The target is Regulator of G-protein signaling 3 from Clupeocephala, or possibly one domain of it.

Target sequence: MKNRLAFLRRRNESPGSTPSGKLDKTMKSVKPTPEEALKWGESLDKLLVHKYGLAAFRAFLRTEFSEENLEFWLACEDYKKIKSQSKMASKAKKIFAEYIAIQSCKEVNLDSYTREHTKENLQNITRSCFDLAQRRIYGLMEKDSYPRFLRSELYMDLVNQKKASTTSTASSS

Starting nanobody, numbered sequentially along the chain: QVQLQESGGGLVQAGGSLRLSCAVSGITVSDVLAYWYRQAPGKQRELVAIIKYFDKTGYADSAKGRFTISRDNTKNTVYLQMDNLKPEDTAVYYCNANDQNEEYWGQGTQVTVSS

Computed backbone of the complex, before any changes:
């Protein structure tokens, strides 16, 4: 069984817990072809660089109460693009307070070593302050949430669009 | 070698309770994210509960208010306390853990809730 499990017509496995409004324009735009969606199964990188893929993965993570992991990863990507040292320092403190500090509202799943290492980096803020934390969270998503996403109704419906629309109902059975 | 071994399943009448255990060996349970999934006959496997680092928890709507995930670091064990069980809770329950390098699955334990 490659990365396909079963047909599911709905885009989520969580009954109504995926907020449709947060899948806004991207999910309302043209759906990817099955071929595009299949490429997302090759790596997490390919999923995250595609606008529709990113939106689908975000929706999936909400159903697993783990959206903060993706949001943190994206915040770190944006952080690394900041050119002004003062804006970088300000953003680093916000990211830490929102995602890294214990009991923060979007606290991500980090071991104590990585959390403490990231805290120490704030004493001398650089572009690389979150690199270890970001790599850990990416690894967590890649080994945990991403394989489950590839088995989800949401993903399987996108990959099997022509199968779902053309299978068996017209046949002799 | 990492092993997850579920226990505590069985037959129970509606309204009753069961406590599932997932004994973890080969890794430290506080260093992993732990999950309980279930799969009823003819249905897809679904997430029931997650316990994250620092004991943050999450629950499916069908489990909220009735089920509690926890872990005991001294016993290296993850638990799912299931109260006010309903026939719809009948399924094979699976323990799952992730340590950022690999994902591990238990064999599953059957829970059957009779009316």
């Amino acid at each position: 069984m490659k990365n396909r499990l079963a047909f599911l017509r709905r885009r989520n496995e969580s009954p109504g817990s995926t907020p449709s409004g947060k899948l806004d324009k991207t999910m309302k735009s043209v759906k990817p072809t099955p071929e595009e969606a299949l490429k997302w199964g090759e790596s997490l990188d390919k999923l995250l660089v595609h606008k529709y893929g990113l939106a689908a993965f975000r929706a999936f993570l909400r159903t697993e109460f783990s959206e903060e992991n993706l949001e943190f990863w994206l915040a770190c990507e944006d952080y690394k693009k900041i050119k002004s040292q003062s804006k970088m320092a300000s953003k680093a403190k916000k990211i830490f307070a929102e995602y890294i500090a214990i009991q923060s509202c979007k606290e991500v799943n980090l071991d104590s070593y990585t959390r403490e290492h990231t805290k120490e980096n704030l004493q001398n803020i650089t572009r690389s302050c979150f690199d270890l934390a970001q790599r850990r969270i990416y690894g967590l998503m890649e080994k945990d949430s991403y394989p489950r996403f590839l088995r989800s109704e949401l993903y399987m419906d996108l990959v099997n669009q022509k199968k779902a629309s053309t299978t068996s109902t017209a046949s002799s059975s | 070698q990492v092993q997850l071994q579920e226990s505590g399943g069985g037959l129970v009448q509606a309204g009753g309770s069961l406590r599932l255990s997932c004994a973890v060996s080969g890794i430290t349970v506080s260093d992993v994210l732990a999950y309980w999934y279930r799969q009823a006959p003819g249905k897809q496997r679904e997430l029931v509960a997650i316990i994250k680092y620092f004991d943050k928890t999450g629950y499916a709507d069908s489990a909220k208010g009735r089920f509690t995930i926890s872990r005991d670091n001294t016993k290296n064990t993850v638990y799912l306390q299931m109260d006010n069980l309903k026939p719809e809770d009948t399924a094979v329950y699976y323990c799952n853990a992730n340590d950022q390098n690999e994902e591990y699955w238990g064999q599953g334990t059957q829970v059957t809730v009779s009316s």

All structures and binding effects described here, however plausible, were computed rather than measured.

## Variant 1: positions 52, 54, 56 and 98

Binding was evaluated for isoleucine in place of the binder's Lys52, aspartate in place of Phe54, arginine in place of Lys56 and valine in place of Asn98, which together hurt predicted binding. In CDR2, Lys52 had formed a salt bridge with target Glu68 and a hydrogen bond to the backbone of target Phe65. An isoleucine side chain can do neither, but the variant had no reliable pose and no single mutation could be blamed. The starting nanobody remained the working design.

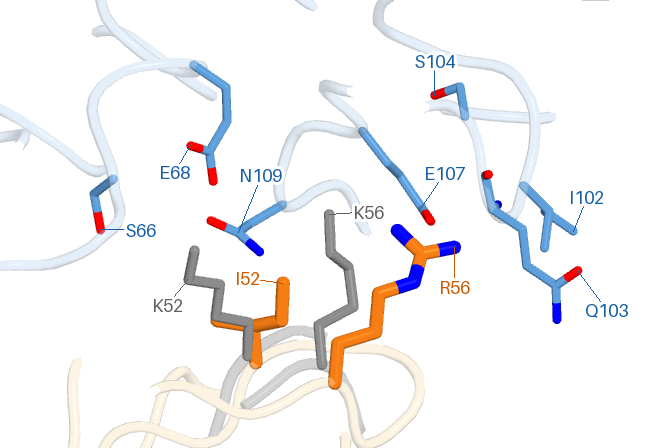
Arginine in place of Lys56 and isoleucine in place of Lys52, overlaid on the earlier pose near target Glu68, Glu107 and Asn109, with old side chains gray, new ones orange and target residues blue. Here and below, any dashes link polar atoms that lie close in one sampled model; the text goes by what most predictions agree on, which may be fewer bonds.

## Variant 2: positions 35, 54, 98 and 101

Aspartate in place of Tyr35, tyrosine in place of Phe54, tryptophan in place of Asn98 and tyrosine in place of Asn101 gave a binder predicted to be looser than the working design. Tyr35, in CDR1, had hydrogen-bonded to target Asp144, which Asn98 in CDR3 also touched. A new carboxylate might have repelled that aspartate, though the complex was too uncertain to tell.

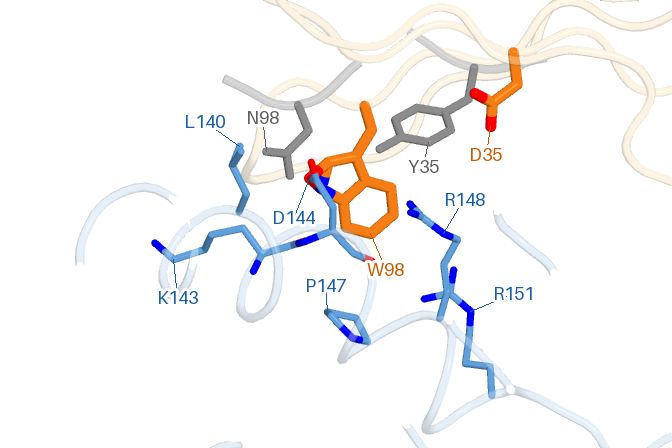
Tryptophan in place of Asn98 and aspartate in place of Tyr35, with target Asp144 and Arg148.

## Variant 3: position 56

With valine in place of Lys56, the binder was predicted to bind less tightly. The CDR2 lysine had rested against target Glu107. The valine's contacts could not be established, but a long, positive side chain plausibly suited this acidic neighbor better than a short, nonpolar one.

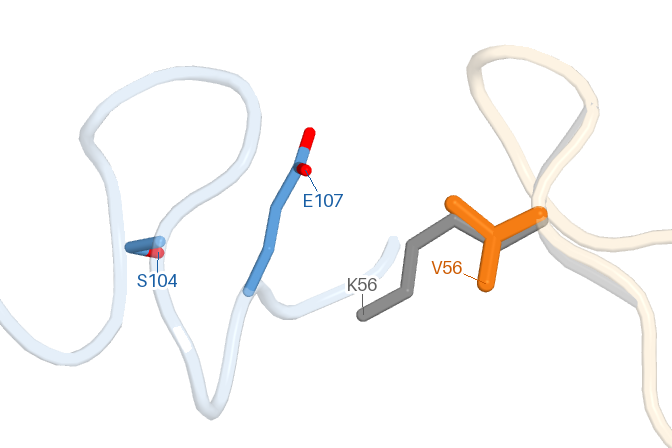
Valine in place of Lys56, overlaid on the earlier pose with target Ser104 and Glu107.

## Variant 4: position 35

Putting asparagine in place of Tyr35 loosened the binder's modelled hold on the target. Tyrosine had hydrogen-bonded to target Asp144 while lying against target Arg148. No dependable pose emerged, but asparagine, although polar, probably lacked the reach and broad surface to do both jobs.

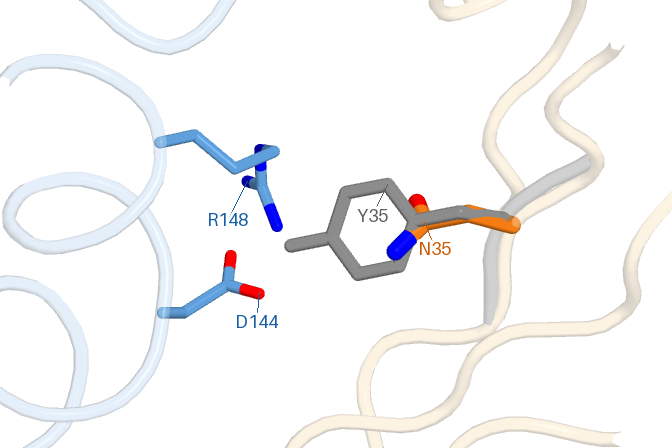
Asparagine in place of Tyr35, overlaid on the earlier pose with target Asp144 and Arg148.

## Variant 5: positions 54, 56, 98 and 101

The variant with lysine in place of Phe54, arginine in place of Lys56 and serine in place of both Asn98 and Asn101 was predicted to bind less strongly. Phe54 had grazed target Glu107 and Leu110, while the binder's Lys56 and Asn98 had leaned on target Glu107 and Asp144, respectively. With the new pose uncertain, the contacts did not explain the loss.

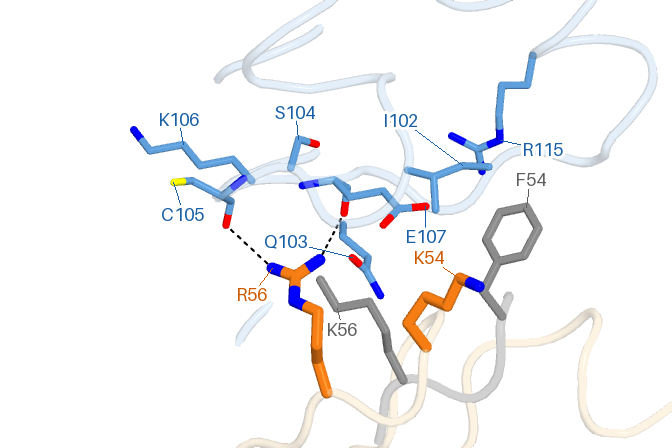
Arginine in place of Lys56 and lysine in place of Phe54, with target Lys106, Glu107 and Arg115.

## Variant 6: positions 52, 56, 98 and 100

The computed effect on binding of proline in place of Lys52, tyrosine in place of both Lys56 and Asn98, and glutamate in place of Gln100 was negative. Proline could not retain the salt bridge to target Glu68 and may have strained CDR2, while glutamate put a charge where Gln100 had touched the nonpolar target Leu140. Either could have contributed, but the variant could not be placed reliably.

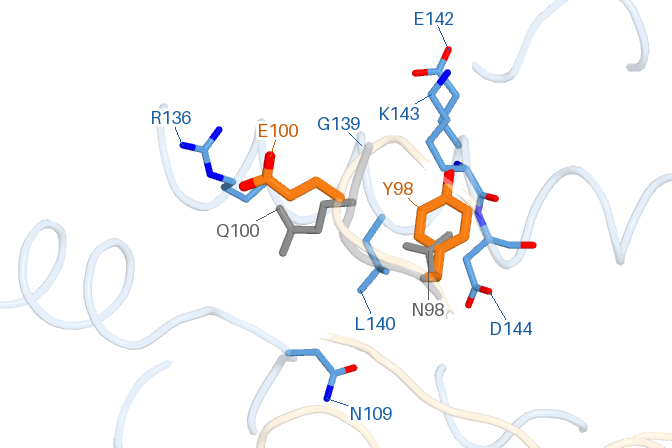
Tyrosine in place of Asn98 and glutamate in place of Gln100, overlaid on the earlier pose with target Leu140, Lys143 and Asp144.

## Variant 7: positions 33, 52, 53 and 58

Binding was evaluated for valine in place of Leu33, arginine in place of Lys52, histidine in place of Tyr53 and arginine in place of Gly58, which together greatly helped predicted binding. Arg52 kept the lysine's links to target Phe65, Glu68 and Asn109 and added a hydrogen bond to target Ser66. Where glycine had only brushed target Phe65, Arg58 lay against it, formed a salt bridge with target Glu68 and hydrogen-bonded to the backbone of target Glu107. Arginine's broad, charged tip can serve several acceptors at once, which probably suited this patch.

The pose also shifted. Leu33 and Tyr53 had both touched target Asn109; now Val33 met target Asp144, and His53 made a backbone hydrogen bond with target Asn109 while contacting target Leu140. The binder's Lys56 gained a salt bridge to target Glu107. The mutations could only be credited as a group, and all entered the working design.

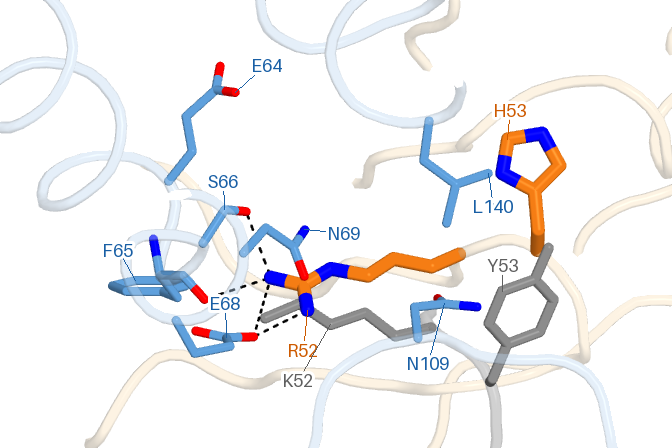
Arginine in place of Lys52 and histidine in place of Tyr53, with target Phe65, Ser66, Glu68, Asn109 and Leu140.

## Variant 8: position 52

Isoleucine in place of Arg52 came out far looser than the working design in the prediction. Arginine had tied together the target's Phe65 backbone, Ser66 and Glu68. No trustworthy pose was found for the variant, whose hydrocarbon side chain offered those groups neither a charge nor a hydrogen bond donor.

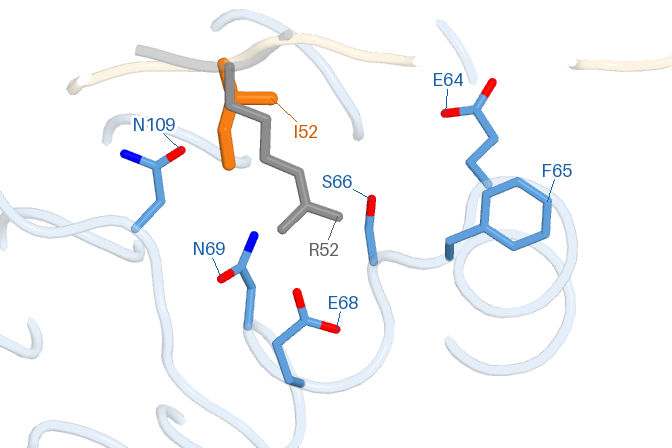
Isoleucine in place of Arg52, overlaid on the earlier pose with target Phe65, Ser66 and Glu68.

## Variant 9: position 52

With serine in place of Arg52, the binder was predicted to bind far less tightly. Again the pose was unresolved. Serine can donate a hydrogen bond, so polarity alone was apparently insufficient: the network around target Glu68 likely depended on length and positive charge too.

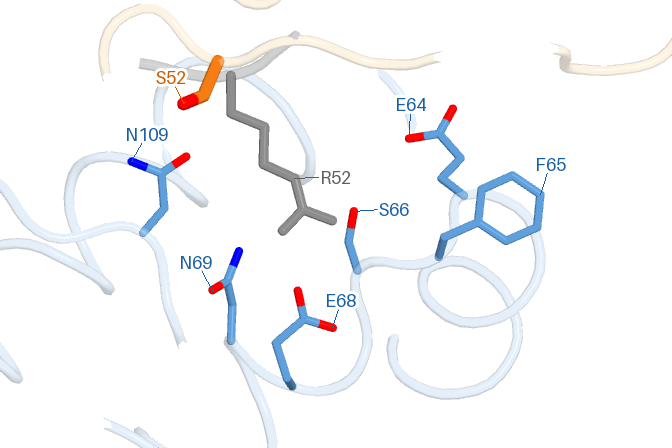
Serine in place of Arg52, overlaid on the earlier pose with target Ser66, Glu68 and Asn109.

## Variant 10: position 103

Putting aspartate in place of Glu103 made the binder's modelled hold much tighter. The CDR3 glutamate had merely rested against target Arg151. Aspartate kept that contact and formed salt bridges with target Arg148 and Arg151, and the backbone of the binder's Gln100 gained a hydrogen bond to the latter. Since the charge was unchanged, the shorter side chain probably positioned its carboxylate better. Asp103 joined the working design.

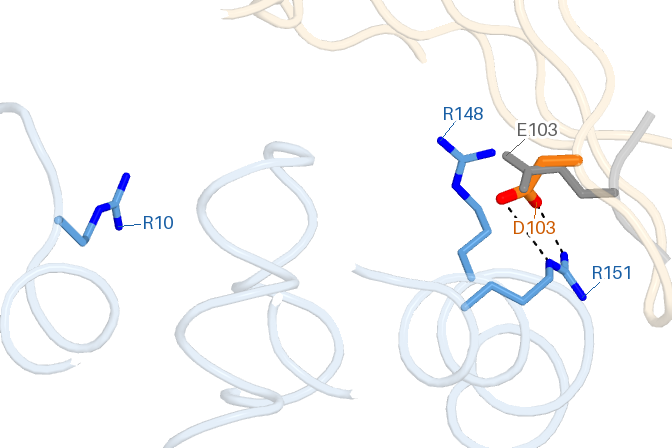
Aspartate in place of Glu103, with target Arg10, Arg148 and Arg151.

## Variant 11: position 98

The variant with aspartate in place of Asn98 was predicted to bind less strongly. Asparagine's hydrogen bond to target Arg148 gave way to salt bridges with target Arg148 and Arg151, but the binder's Asp99 lost its backbone hydrogen bond to target Arg151. With the binder's Asp103 already engaging these arginines, another carboxylate may not have repaid the cost of shedding its water.

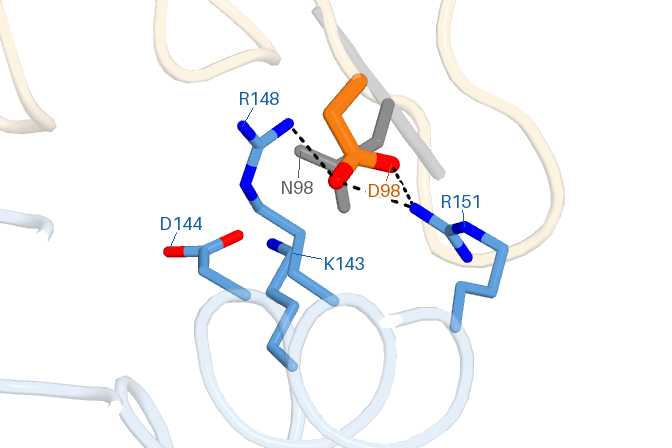
Aspartate in place of Asn98, with target Asp144, Arg148 and Arg151.

## Variant 12: positions 31, 52, 98 and 101

The computed effect on binding of threonine in place of Asp31, glutamate in place of Arg52, glutamine in place of Asn98 and glycine in place of Asn101 was strongly negative. In a shifted pose, Glu52 lost arginine's links to target Phe65, Ser66 and Glu68 and only grazed target Asn109. Thr31 found no lasting partner, Gln98 hydrogen-bonded to the target's Asp144 backbone and Arg151, and Gly101 retained a backbone bond to that arginine. Charge reversal near target Glu68 was a likely cause, consistent with variants 8 and 9, but it was not isolated.

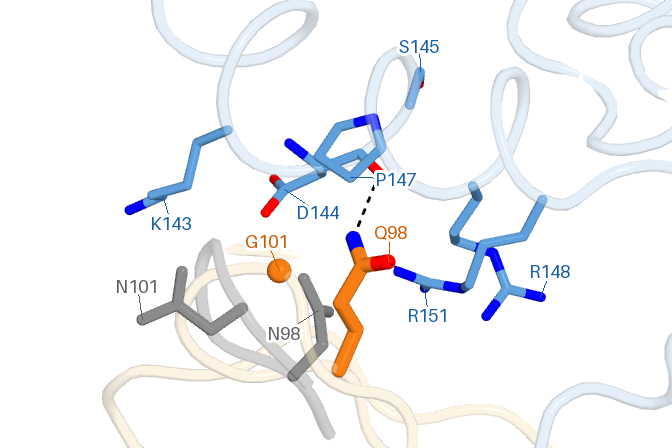
Glutamine in place of Asn98 and glycine in place of Asn101, with target Asp144, Arg148 and Arg151.

## Variant 13: position 53

Binding was evaluated for asparagine in place of His53, which badly hurt predicted binding. The backbone hydrogen bond to target Asn109 survived, but contact with target Leu140 disappeared. In CDR3, Asp99 and Gln100 also lost their backbone bonds to target Arg151. The histidine ring may therefore have helped seat the binder beyond CDR2 itself.

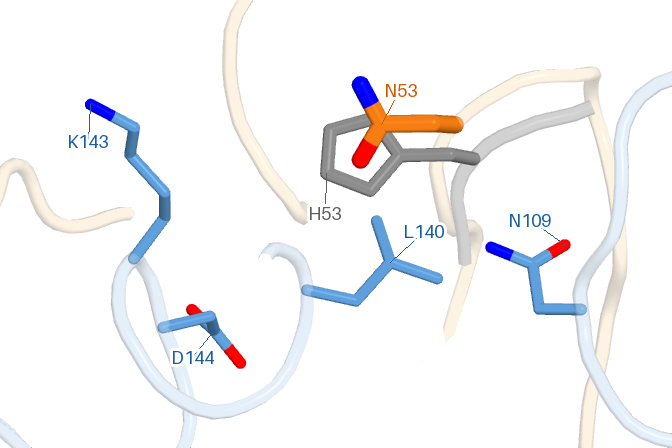
Asparagine in place of His53, with target Asn109, Leu140 and Asp144.

## Variant 14: position 31

Tyrosine in place of Asp31 gave a binder predicted to be far looser than the working design. The CDR1 aspartate had only skimmed target Lys143, and tyrosine made no persistent contact. Attraction to that lysine may have mattered, but the contacts did not account for so large a loss.

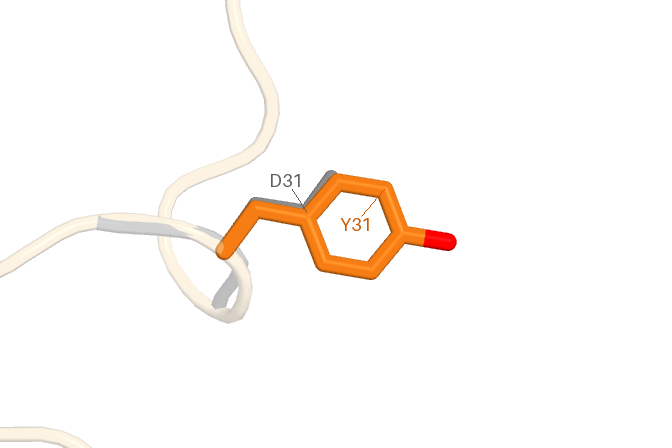
Tyrosine in place of Asp31, with the old binder overlaid on the new pose and no target residue close enough to draw.

## Variant 15: position 98

With serine in place of Asn98, the binder was predicted to bind more tightly. Like asparagine, serine touched and hydrogen-bonded to target Arg148, and the binder's Tyr35 gained packing against target Glu64. A smaller neutral side chain may have let the surfaces settle together. The same mutation had been part of variant 5, a reminder that a group's outcome need not apply to each member in another setting. Ser98 was carried into the working design.

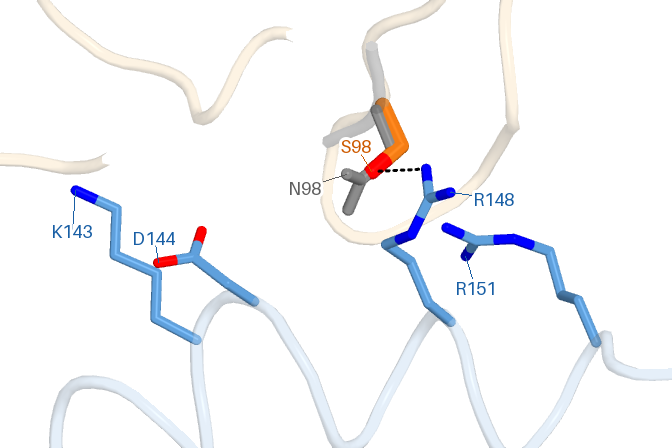
Serine in place of Asn98, with target Asp144, Arg148 and Arg151.

## Variant 16: position 100

Putting methionine in place of Gln100 left the modelled hold about the same. The backbone bond to target Arg151 persisted, and methionine added contact with target Lys143 and Pro147. Meanwhile, target Asp144 traded a hydrogen bond with the binder's His53 for one with its Tyr35. The extra nonpolar contact brought no evident net benefit, and Gln100 stayed.

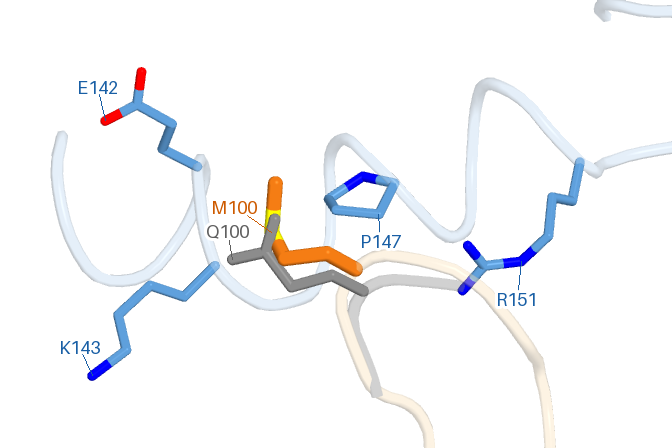
Methionine in place of Gln100, with target Lys143, Pro147 and Arg151.

## Variant 17: position 33

The variant with lysine in place of Val33 was predicted to bind less strongly. Lysine preserved this CDR1 position's contact with target Asp144, adding a salt bridge to it and a hydrogen bond to target Ser145. Those gains did not explain the result; confining and partly burying a flexible, charged side chain may have cost more than they returned. Val33 was retained.

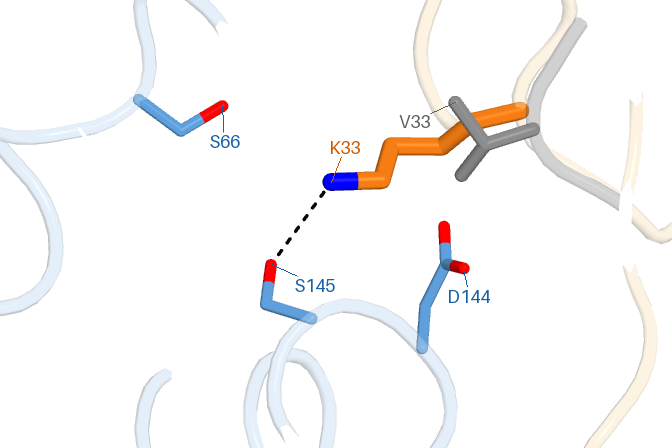
Lysine in place of Val33, with target Ser66, Asp144 and Ser145.

## The final design and what the predictions favor

The best design was variant 15, predicted to bind far more tightly than the starting nanobody. Its mutations left it with Val33, Arg52, His53, Arg58, Ser98 and Asp103.

Final sequence: QVQLQESGGGLVQAGGSLRLSCAVSGITVSDVVAYWYRQAPGKQRELVAIIRHFDKTRYADSAKGRFTISRDNTKNTVYLQMDNLKPEDTAVYYCNASDQNEDYWGQGTQVTVSS

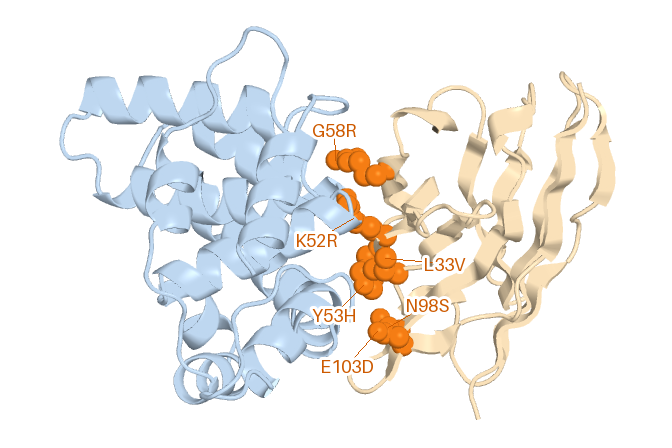
The whole final complex, with the target pale blue, the binder pale orange and side chains that differ from the start as orange spheres.

The predictions favored long, positive CDR2 side chains facing the target's Glu68 and Glu107: arginine at 52 most clearly, lysine at 56, and arginine at 58, though the last was tested only in a group. They also favored histidine's ring at binder position 53 against target Leu140, and tyrosine at 35 spanning target Glu64 and Arg148. Opposite target Arg148 and Arg151, the preferred CDR3 offered a short acid at 103, a small neutral hydrogen-bonding residue at 98, and backbone hydrogen bonds from positions 99 to 102.

Compact, nonpolar valine was preferred to lysine at binder position 33, and aspartate to tyrosine at 31. The predictions argued against removing the positive charge at 52 or 56, shrinking the rings at 35 or 53 to asparagine, and adding lysine at 33 or aspartate at 98, even though those charged residues formed new salt bridges.